Biochemist: The target is Na(+)-translocating NADH-quinone reductase subunit F, from Flavobacteriales.

Target sequence: MEPLSQQDLHHLAMNHVGKELEKQGFEFIAINSQLKKHPQFVCVDKPTNTLHFVMVQAVTYPDNPADYDVLFMETFINHAKGKKAKVLFAGVGFANAEDFEKPILKNQDYILHYEGIKEIL

Starting nanobody, numbered sequentially along the chain: QVQLVESGGSLVQPGGSLRLSCAASGRTFILKKMGWFRQAPGKEREFVAAINWKGGSTNYADSAKGRFTLSRDNTKNTVYLQMNSLKPDDTAVYYCAATWVDSLISSEDGYFYWGQGTQVTVSS

Here is the predicted structure of the unmutated complex.
Amino acid sequence: MEPLSQQDLHHLAMNHVGKELEKQGFEFIAINSQLKKHPQFVCVDKPTNTLHFVMVQAVTYPDNPADYDVLFMETFINHAKGKKAKVLFAGVGFANAEDFEKPILKNQDYILHYEGIKEIL
Amino acid sequence: QVQLVESGGSLVQPGGSLRLSCAASGRTFILKKMGWFRQAPGKEREFVAAINWKGGSTNYADSAKGRFTLSRDNTKNTVYLQMNSLKPDDTAVYYCAATWVDSLISSEDGYFYWGQGTQVTVSS
């Protein structure tokens, strides 16, 4: 069985975060699903019609899904300010369900750790 | 933000043919692929076929190859599954699925939007 690629993990994370964004009432304007294409979601908060850029990160154990590249995020925040957009971050962690030290395989159960969407501004 | 509606499921005799349709509505511009899964009683849901918007490429499960053809209407957000030479083993609820990611073709985890399903019964 083949291991899940980083692109595969990125897509799983986007599916998870996208479900939460939709549940919270965001309307999608654009979606960038390819690895290293940012932001992953451009959406609006329907009540306020406020533009949001959503950065999604997928990591595997033992990396912390909450730890993002601070320098890149700072550059991105400056870009978002120019567009009068809010910035949201969602980190998603993955682990092999049977042995945290092994890679996650295709068509195998995995553990997903997710603490929700964070406002970075 | 996308709704999927299947149609065309019915009762057919072995060796018969059936065409399923799946119509997408809503914010369909976000979609990058659509496909079909099926679930027979007492079994896990399994991949049948999918079509990718980029290049129009199709993928089929081994059980579908040579008998089923997936196509897309370029002017509509609709895909069709033409099923020929149907067997009793093809009896299942067929689900349409769609998503904004272009990998994980044969995995349920690769699809975000799901229809309610249409029943196909192949009985002699």
């Amino acid at each position: 069985m083949e291991p899940l690629s980083q692109q595969d993990l990125h897509h799983l994370a986007m599916n998870h975060v996208g479900k939460e964004l939709e549940k919270q009432g965001f309307e999608f304007i654009a979606i960038n699903s390819q690895l290293k294409k940012h932001p992953q979601f451009v959406c609006v908060d329907k009540p306020t019609n406020t533009l949001h850029f959503v950065m999604v990160q997928a990591v595997t154990y033992p990396d912390n899904p909450a730890d993002y590249d601070v320098l890149f995020m700072e550059t991105f925040i400056n870009h978002a300010k120019g567009k009068k957009a809010k910035v949201l971050f969602a980190g998603v962690g993955f682990a092999n369900a049977e042995d945290f030290e092994k890679p996650i395989l295709k068509n195998q159960d995995y553990i997903l750790h997710y603490e929700g969407i964070k406002e970075i501004l | 933000q996308v709704q999927l509606v299947e149609s065309g499921g019915s009762l057919v005799q072995p060796g018969g043919s059936l065409r399923l349709s799946c119509a997408a509505s809503g914010r369909t511009f976000i979609l990058k692929k659509m496909g079909w899964f099926r679930q027979a009683p007492g079994k896990e849901r399994e991949f049948v076929a999918a079509i990718n918007w980029k290049g129009g490429s199709t993928n089929y499960a081994d059980s579908a190859k040579g008998r089923f053809t997936l196509s897309r209407d370029n002017t509509k957000n609709t895909v069709y599954l033409q099923m020929n030479s149907l067997k009793p083993d093809d009896t299942a609820v067929y689900y349409c699925a769609a998503t904004w990611v272009d990998s994980l073709i044969s995995s349920e985890d690769g699809y975000f939007y799901w229809g309610q399903g249409t029943q196909v019964t192949v009985s002699s």

Structural biologist: All the structures and binding outcomes here are computed, not measured.

Biochemist: The first round is V101F, in CDR3, where valine rests against target H11. Could you check whether it gives the target a stronger partner than the starting design?

Structural biologist: Yes, a stronger predicted partner, and it becomes the current lead. Phenylalanine keeps target H11 and adds N15, probably because the ring covers more of that helix.

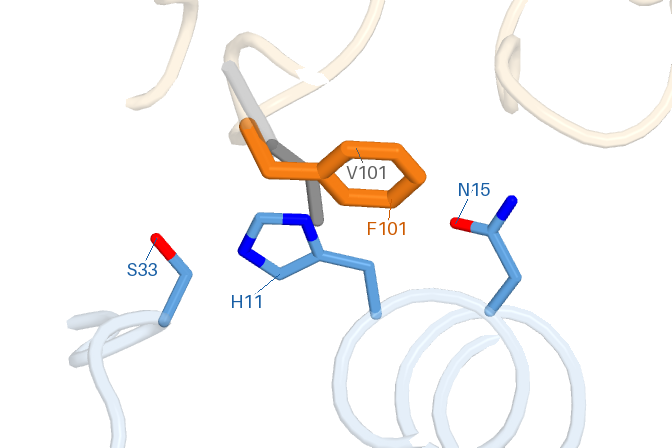
V101F beside target H11, N15 and S33, with the old side chain gray, the new one orange and target residues blue. Here and below, any dashes link polar atoms that lie close in one sampled model; the text follows the consensus of the predictions, so the two can differ.

Biochemist: Binder G110, in CDR3, only grazes target N15. What happens to binding with G110I?

Structural biologist: Predicted binding gets much weaker. No reliable bound arrangement emerges, so I can only infer that the loop needs glycine's small size or flexibility.

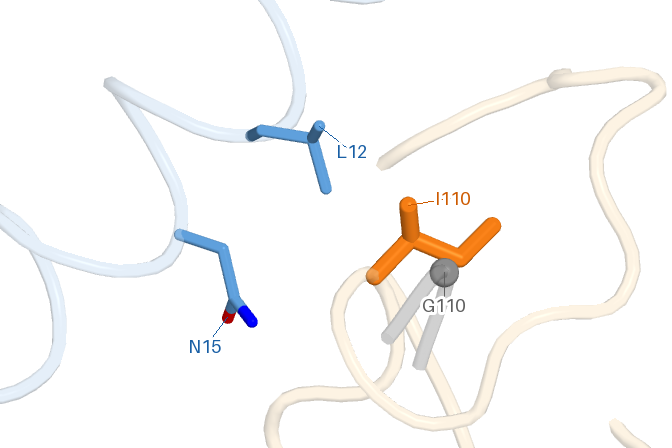
G110I with target L12 and N15.

Biochemist: Should I expect G110T, at that same glycine near target N15, to leave binding intact or change it?

Structural biologist: Expect a large change for the worse. Again the nanobody cannot be placed with confidence. A smaller, polar side chain is no remedy, though both replacements branch near the backbone and might strain the loop similarly.

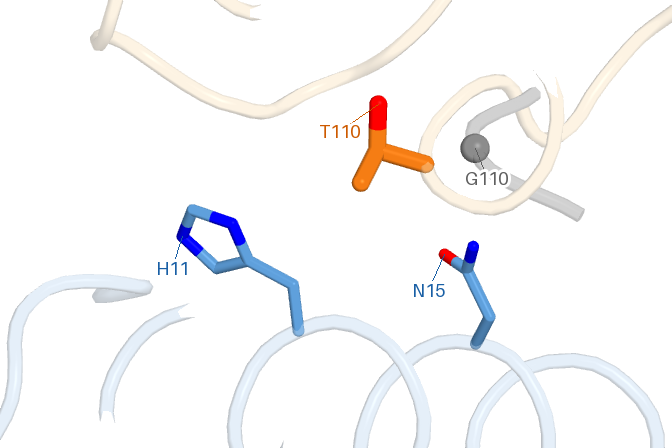
G110T with target H11 and N15.

Biochemist: In CDR3, W100 contacts target G18, F28, I31 and F41, and its backbone hydrogen-bonds to S33. Binder F112 lies along target N15, G18, K19 and E22. Is W100Y+F112T a poorer binder than the current lead?

Structural biologist: No, it is predicted to be far better, and both replacements carry forward. Tyrosine retains the hydrophobic patch of target F28, I31 and F41, while threonine hydrogen-bonds to target N15 and touches K19. Less bulk and a new polar partner may improve the fit, but neither replacement can be credited alone.

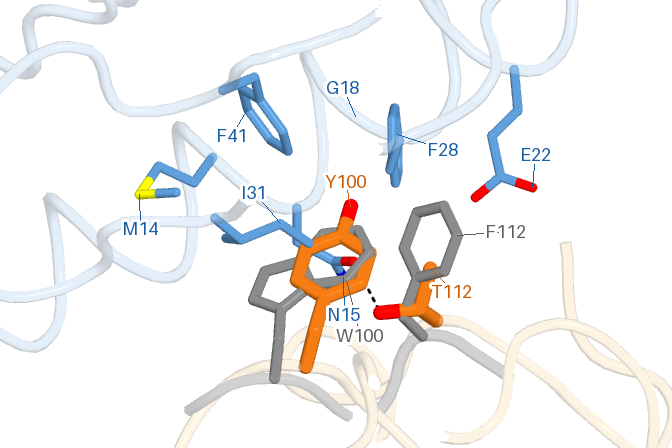
W100Y+F112T among target N15, G18, F28, I31 and F41.

Biochemist: In CDR1, F29 now just brushes target F28 and I29. Does F29Y give the target a stronger partner?

Structural biologist: Yes, in the prediction, so it joins the current lead. Tyrosine hydrogen-bonds to the backbone of target F28, plausibly securing CDR1 against that strand. Binder S103 also recovers hydrogen bonds to target D8 and H11, lost in the previous round.

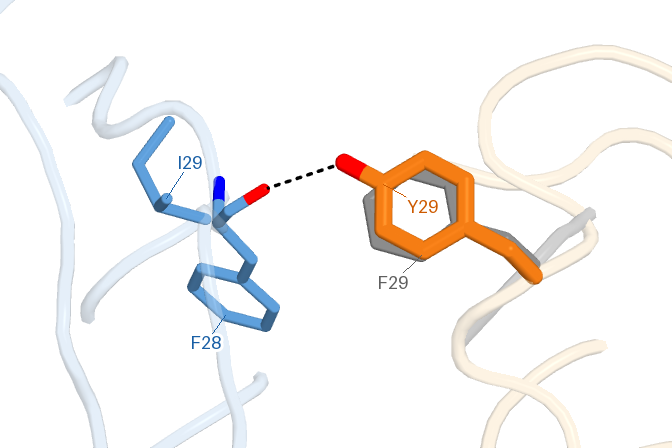
F29Y with target F28 and I29.

Biochemist: Also in CDR1, I30 sits against target I31, and binder K32 now skims target S33. What happens if we go with I30M+K32R?

Structural biologist: Modelled binding gets much weaker. Methionine spreads across target F28, I29 and I31, arginine finds no lasting partner, and binder S103 loses its hydrogen bonds. The longer side chains may shift the nanobody, though either could be responsible.

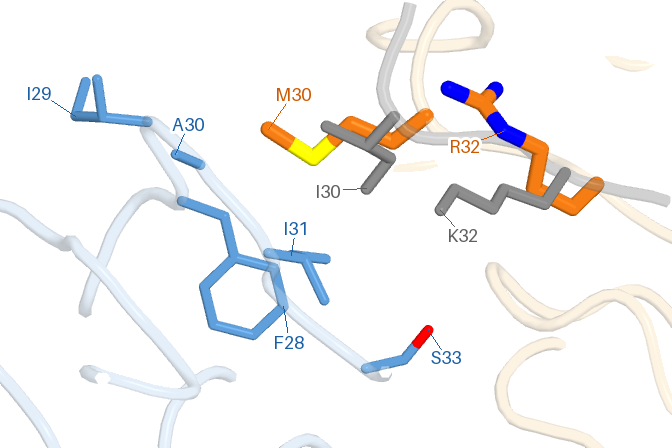
I30M+K32R with target F28, I29, I31 and S33.

Biochemist: In CDR3, D102 hardly meets target H11, while binder L104 leans on target D8 and L12. Should I expect D102L+L104H to leave binding intact?

Structural biologist: No, expect it to be much worse. The new leucine still makes little contact, and histidine gives up target L12 and only grazes D8. Losing that hydrophobic contact is a plausible cause, but removing the aspartate's charge may matter too.

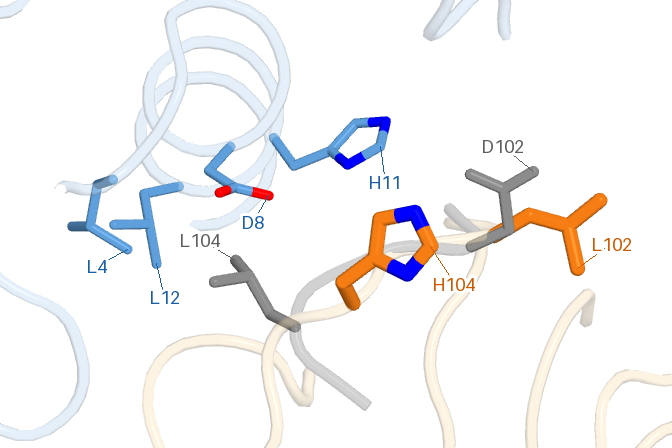
D102L+L104H with target L4, D8, H11 and L12.

Biochemist: Binder Y100 nestles against target F28, I31 and F41. Is Y100I a poorer binder than the current lead?

Structural biologist: Yes, far poorer by prediction. Isoleucine reaches only target I31, and binder Y29 loses its hydrogen bond and I30 its contact. The patch seems to need a broad aromatic ring to span it.

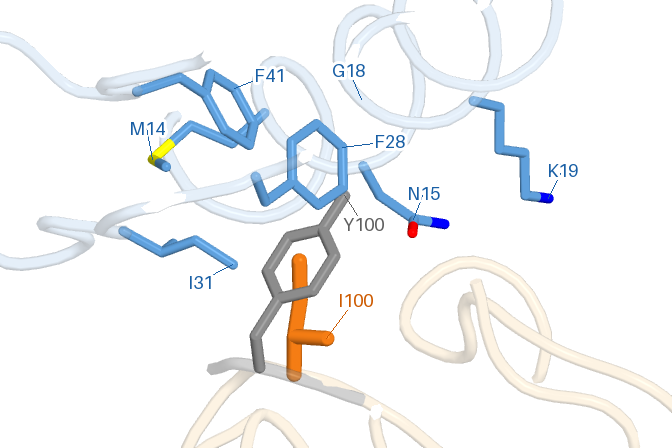
Y100I with target F28, I31, F41 and nearby helix residues.

Biochemist: In CDR3, the backbone of Y111 hydrogen-bonds to target N15. Could you check whether Y111F makes a stronger partner?

Structural biologist: No, a weaker predicted one. Its backbone now bonds to target N15 and K19, but the bonds from binder Y29 to target F28 and binder S103 to target D8 disappear. The hydroxyl may help indirectly, by supporting the loop's shape.

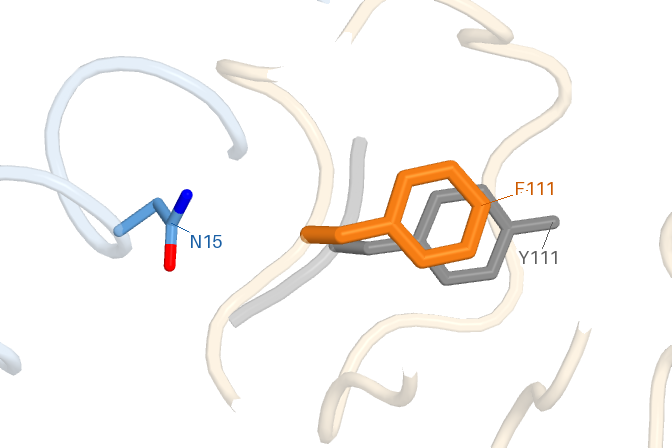
Y111F beside target N15.

Biochemist: What happens with I30L alone, at the binder isoleucine that touches target I31?

Structural biologist: Computed binding gets much weaker. Leucine keeps target I31 and adds F28, yet binder Y29 and S103 lose their hydrogen bonds. As in the methionine variant, wider contact accompanies a worse result, suggesting that isoleucine's particular shape matters.

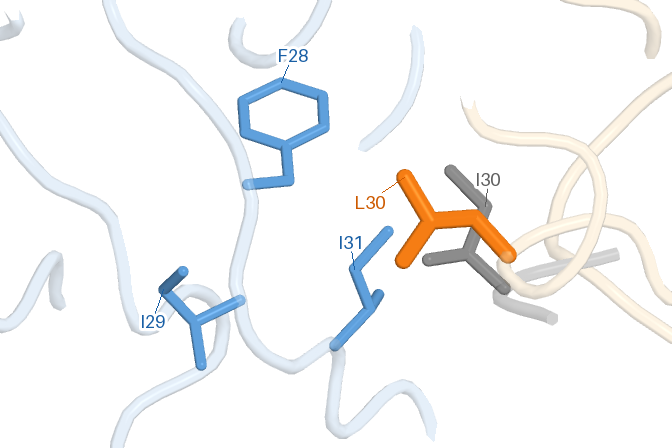
I30L with target F28, I29 and I31.

Biochemist: Binder Y100 covers target F28, I31 and F41, and Y113, in CDR3, touches and hydrogen-bonds to target E22. Should I expect Y100H+Y113G to preserve binding or change it?

Structural biologist: Expect a change, much for the worse. There is no dependable complex to inspect. Histidine is smaller and more polar, and glycine removes a side chain altogether, so either site could suffer.

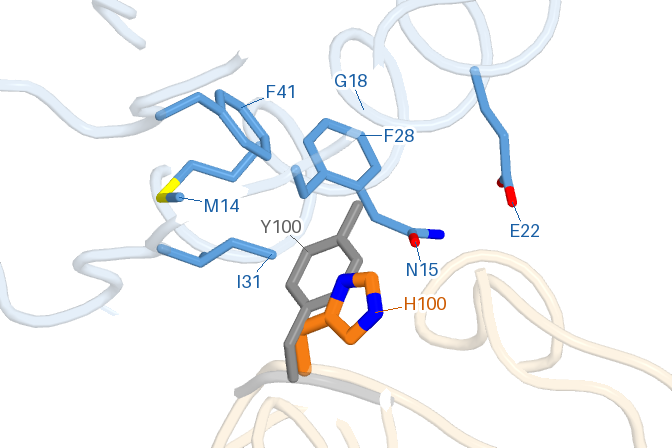
Y100H with target E22, F28, I31 and F41.

Biochemist: In CDR3, D109 touches target L12, hydrogen-bonds to target Y110 and uses its backbone to bond to target N15. Is D109F a poorer binder?

Structural biologist: Yes, it is predicted to be far poorer. Phenylalanine meets target L4, L12 and K106 but makes neither hydrogen bond, and binder Q1 loses its hold on target E27 and F28. The ring may pull the nanobody out of position.

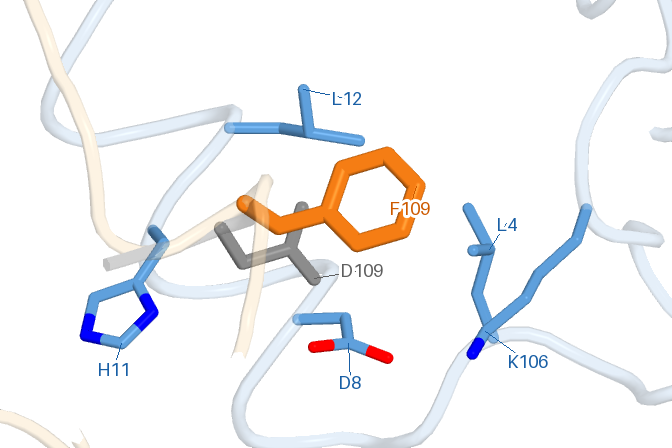
D109F near target L4, L12 and K106, with the old binder overlaid on the new pose.

Biochemist: Binder F101 lies against target H11 and N15, and binder D102 brushes that same histidine. Does F101I+D102T give the target a stronger partner?

Structural biologist: No, a weaker one in the model. Isoleucine keeps only target H11, and threonine merely skims target H11 and S33. The lost reach to target N15 echoes the original valine, although the threonine may contribute.

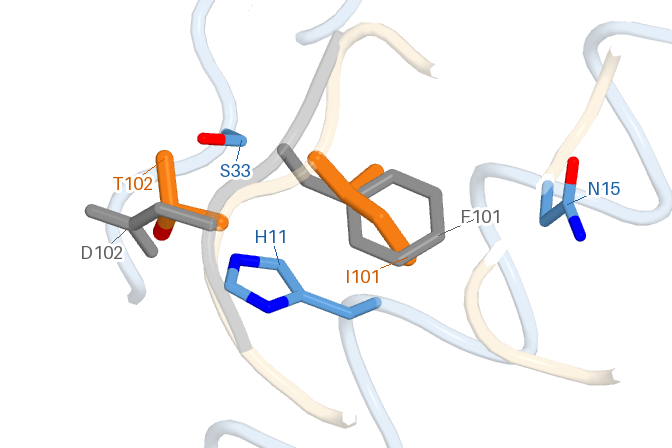
F101I+D102T with target H11, N15 and S33.

Biochemist: What happens with Y113R, at the binder tyrosine that rests on and hydrogen-bonds to target E22?

Structural biologist: Predicted binding gets much weaker, and the nanobody's placement becomes uncertain. Arginine could in principle pair with glutamate, but opposite charge apparently cannot substitute for the tyrosine's ring and hydroxyl.

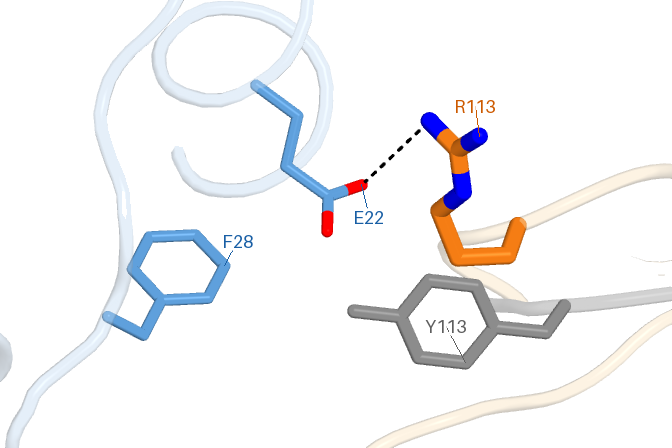
Y113R with target E22 and F28.

Biochemist: In CDR3, S103 hydrogen-bonds to target D8 and H11. Should I expect S103F to leave binding intact?

Structural biologist: No, expect a large change for the worse. Phenylalanine lies against target Q7 and H11 without those bonds. This polar stretch of helix probably suits a small hydroxyl better than a bulky ring.

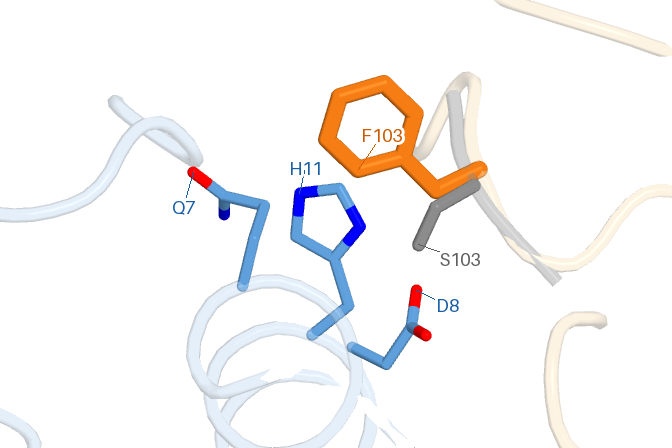
S103F with target Q7, D8 and H11.

Biochemist: K54, in CDR2, has no stable target contact, while binder T112 hydrogen-bonds to target N15 and touches K19. Is K54R+T112I a poorer binder?

Structural biologist: Yes, far poorer as modelled. Arginine also lacks a steady partner. Isoleucine contacts target G18 and K19 but bonds to N15 only through its backbone, and binder Y29 and S103 lose their hydrogen bonds. I suspect the missing threonine hydroxyl, though this pair cannot isolate it.

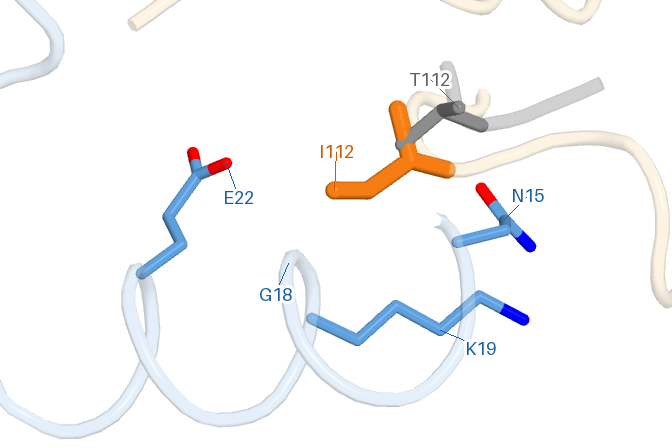
T112I with target N15, G18, K19 and E22.

Biochemist: Binder L104 sits against target D8 and L12. Could you check whether L104I gives a stronger partner?

Structural biologist: No, a much weaker predicted one. Isoleucine touches target H11 instead, binder S103 loses its bond to target D8, and binder D109 leaves target L12. Moving the branch toward the backbone probably spoils the fit along the helix.

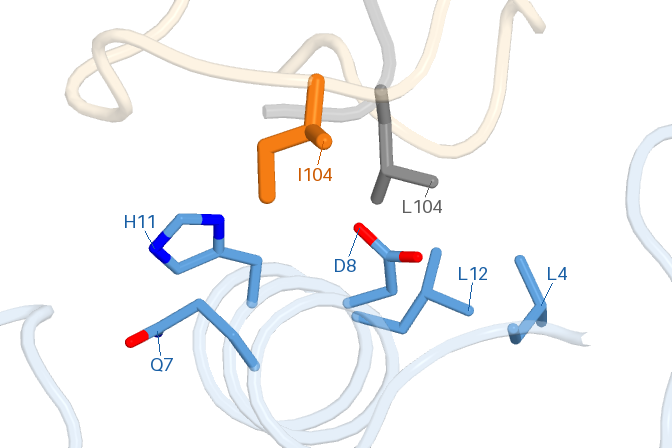
L104I with target D8, H11 and L12.

Biochemist: Which design comes out best overall?

Structural biologist: The one carrying F29Y+W100Y+V101F+F112T. It is predicted to bind far better than the start, with a confidently modelled interface.

Its sequence: QVQLVESGGSLVQPGGSLRLSCAASGRTYILKKMGWFRQAPGKEREFVAAINWKGGSTNYADSAKGRFTLSRDNTKNTVYLQMNSLKPDDTAVYYCAATYFDSLISSEDGYTYWGQGTQVTVSS

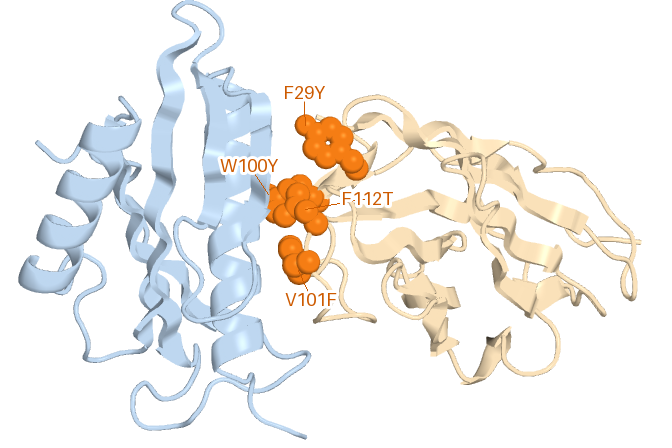
The whole final complex, with the target pale blue, the binder pale orange and side chains that differ from the start as orange spheres.

Biochemist: So what does this target want from a binder?

Structural biologist: The predictions favor a binder that engages both the helix and the neighboring strands. On the strands, they favor an aromatic binder Y100 over target F28, I31 and F41, isoleucine at binder position 30, and binder Y29 bonding to the target backbone. Binder Q1 and R27 also bond to that backbone, with R27 forming a salt bridge to target E27, though neither is varied.

Along the helix, they favor a ring at binder 101, a small hydroxyl at 103 and probably 112, leucine at 104, aspartate at 109, and tyrosines at 111 and 113. They disfavor branched side chains in place of binder G110 and greasy replacements for hydrogen-bonding residues. Even swapping leucine and isoleucine is costly at binder 30 and 104, and extra contact alone does not signal better predicted binding.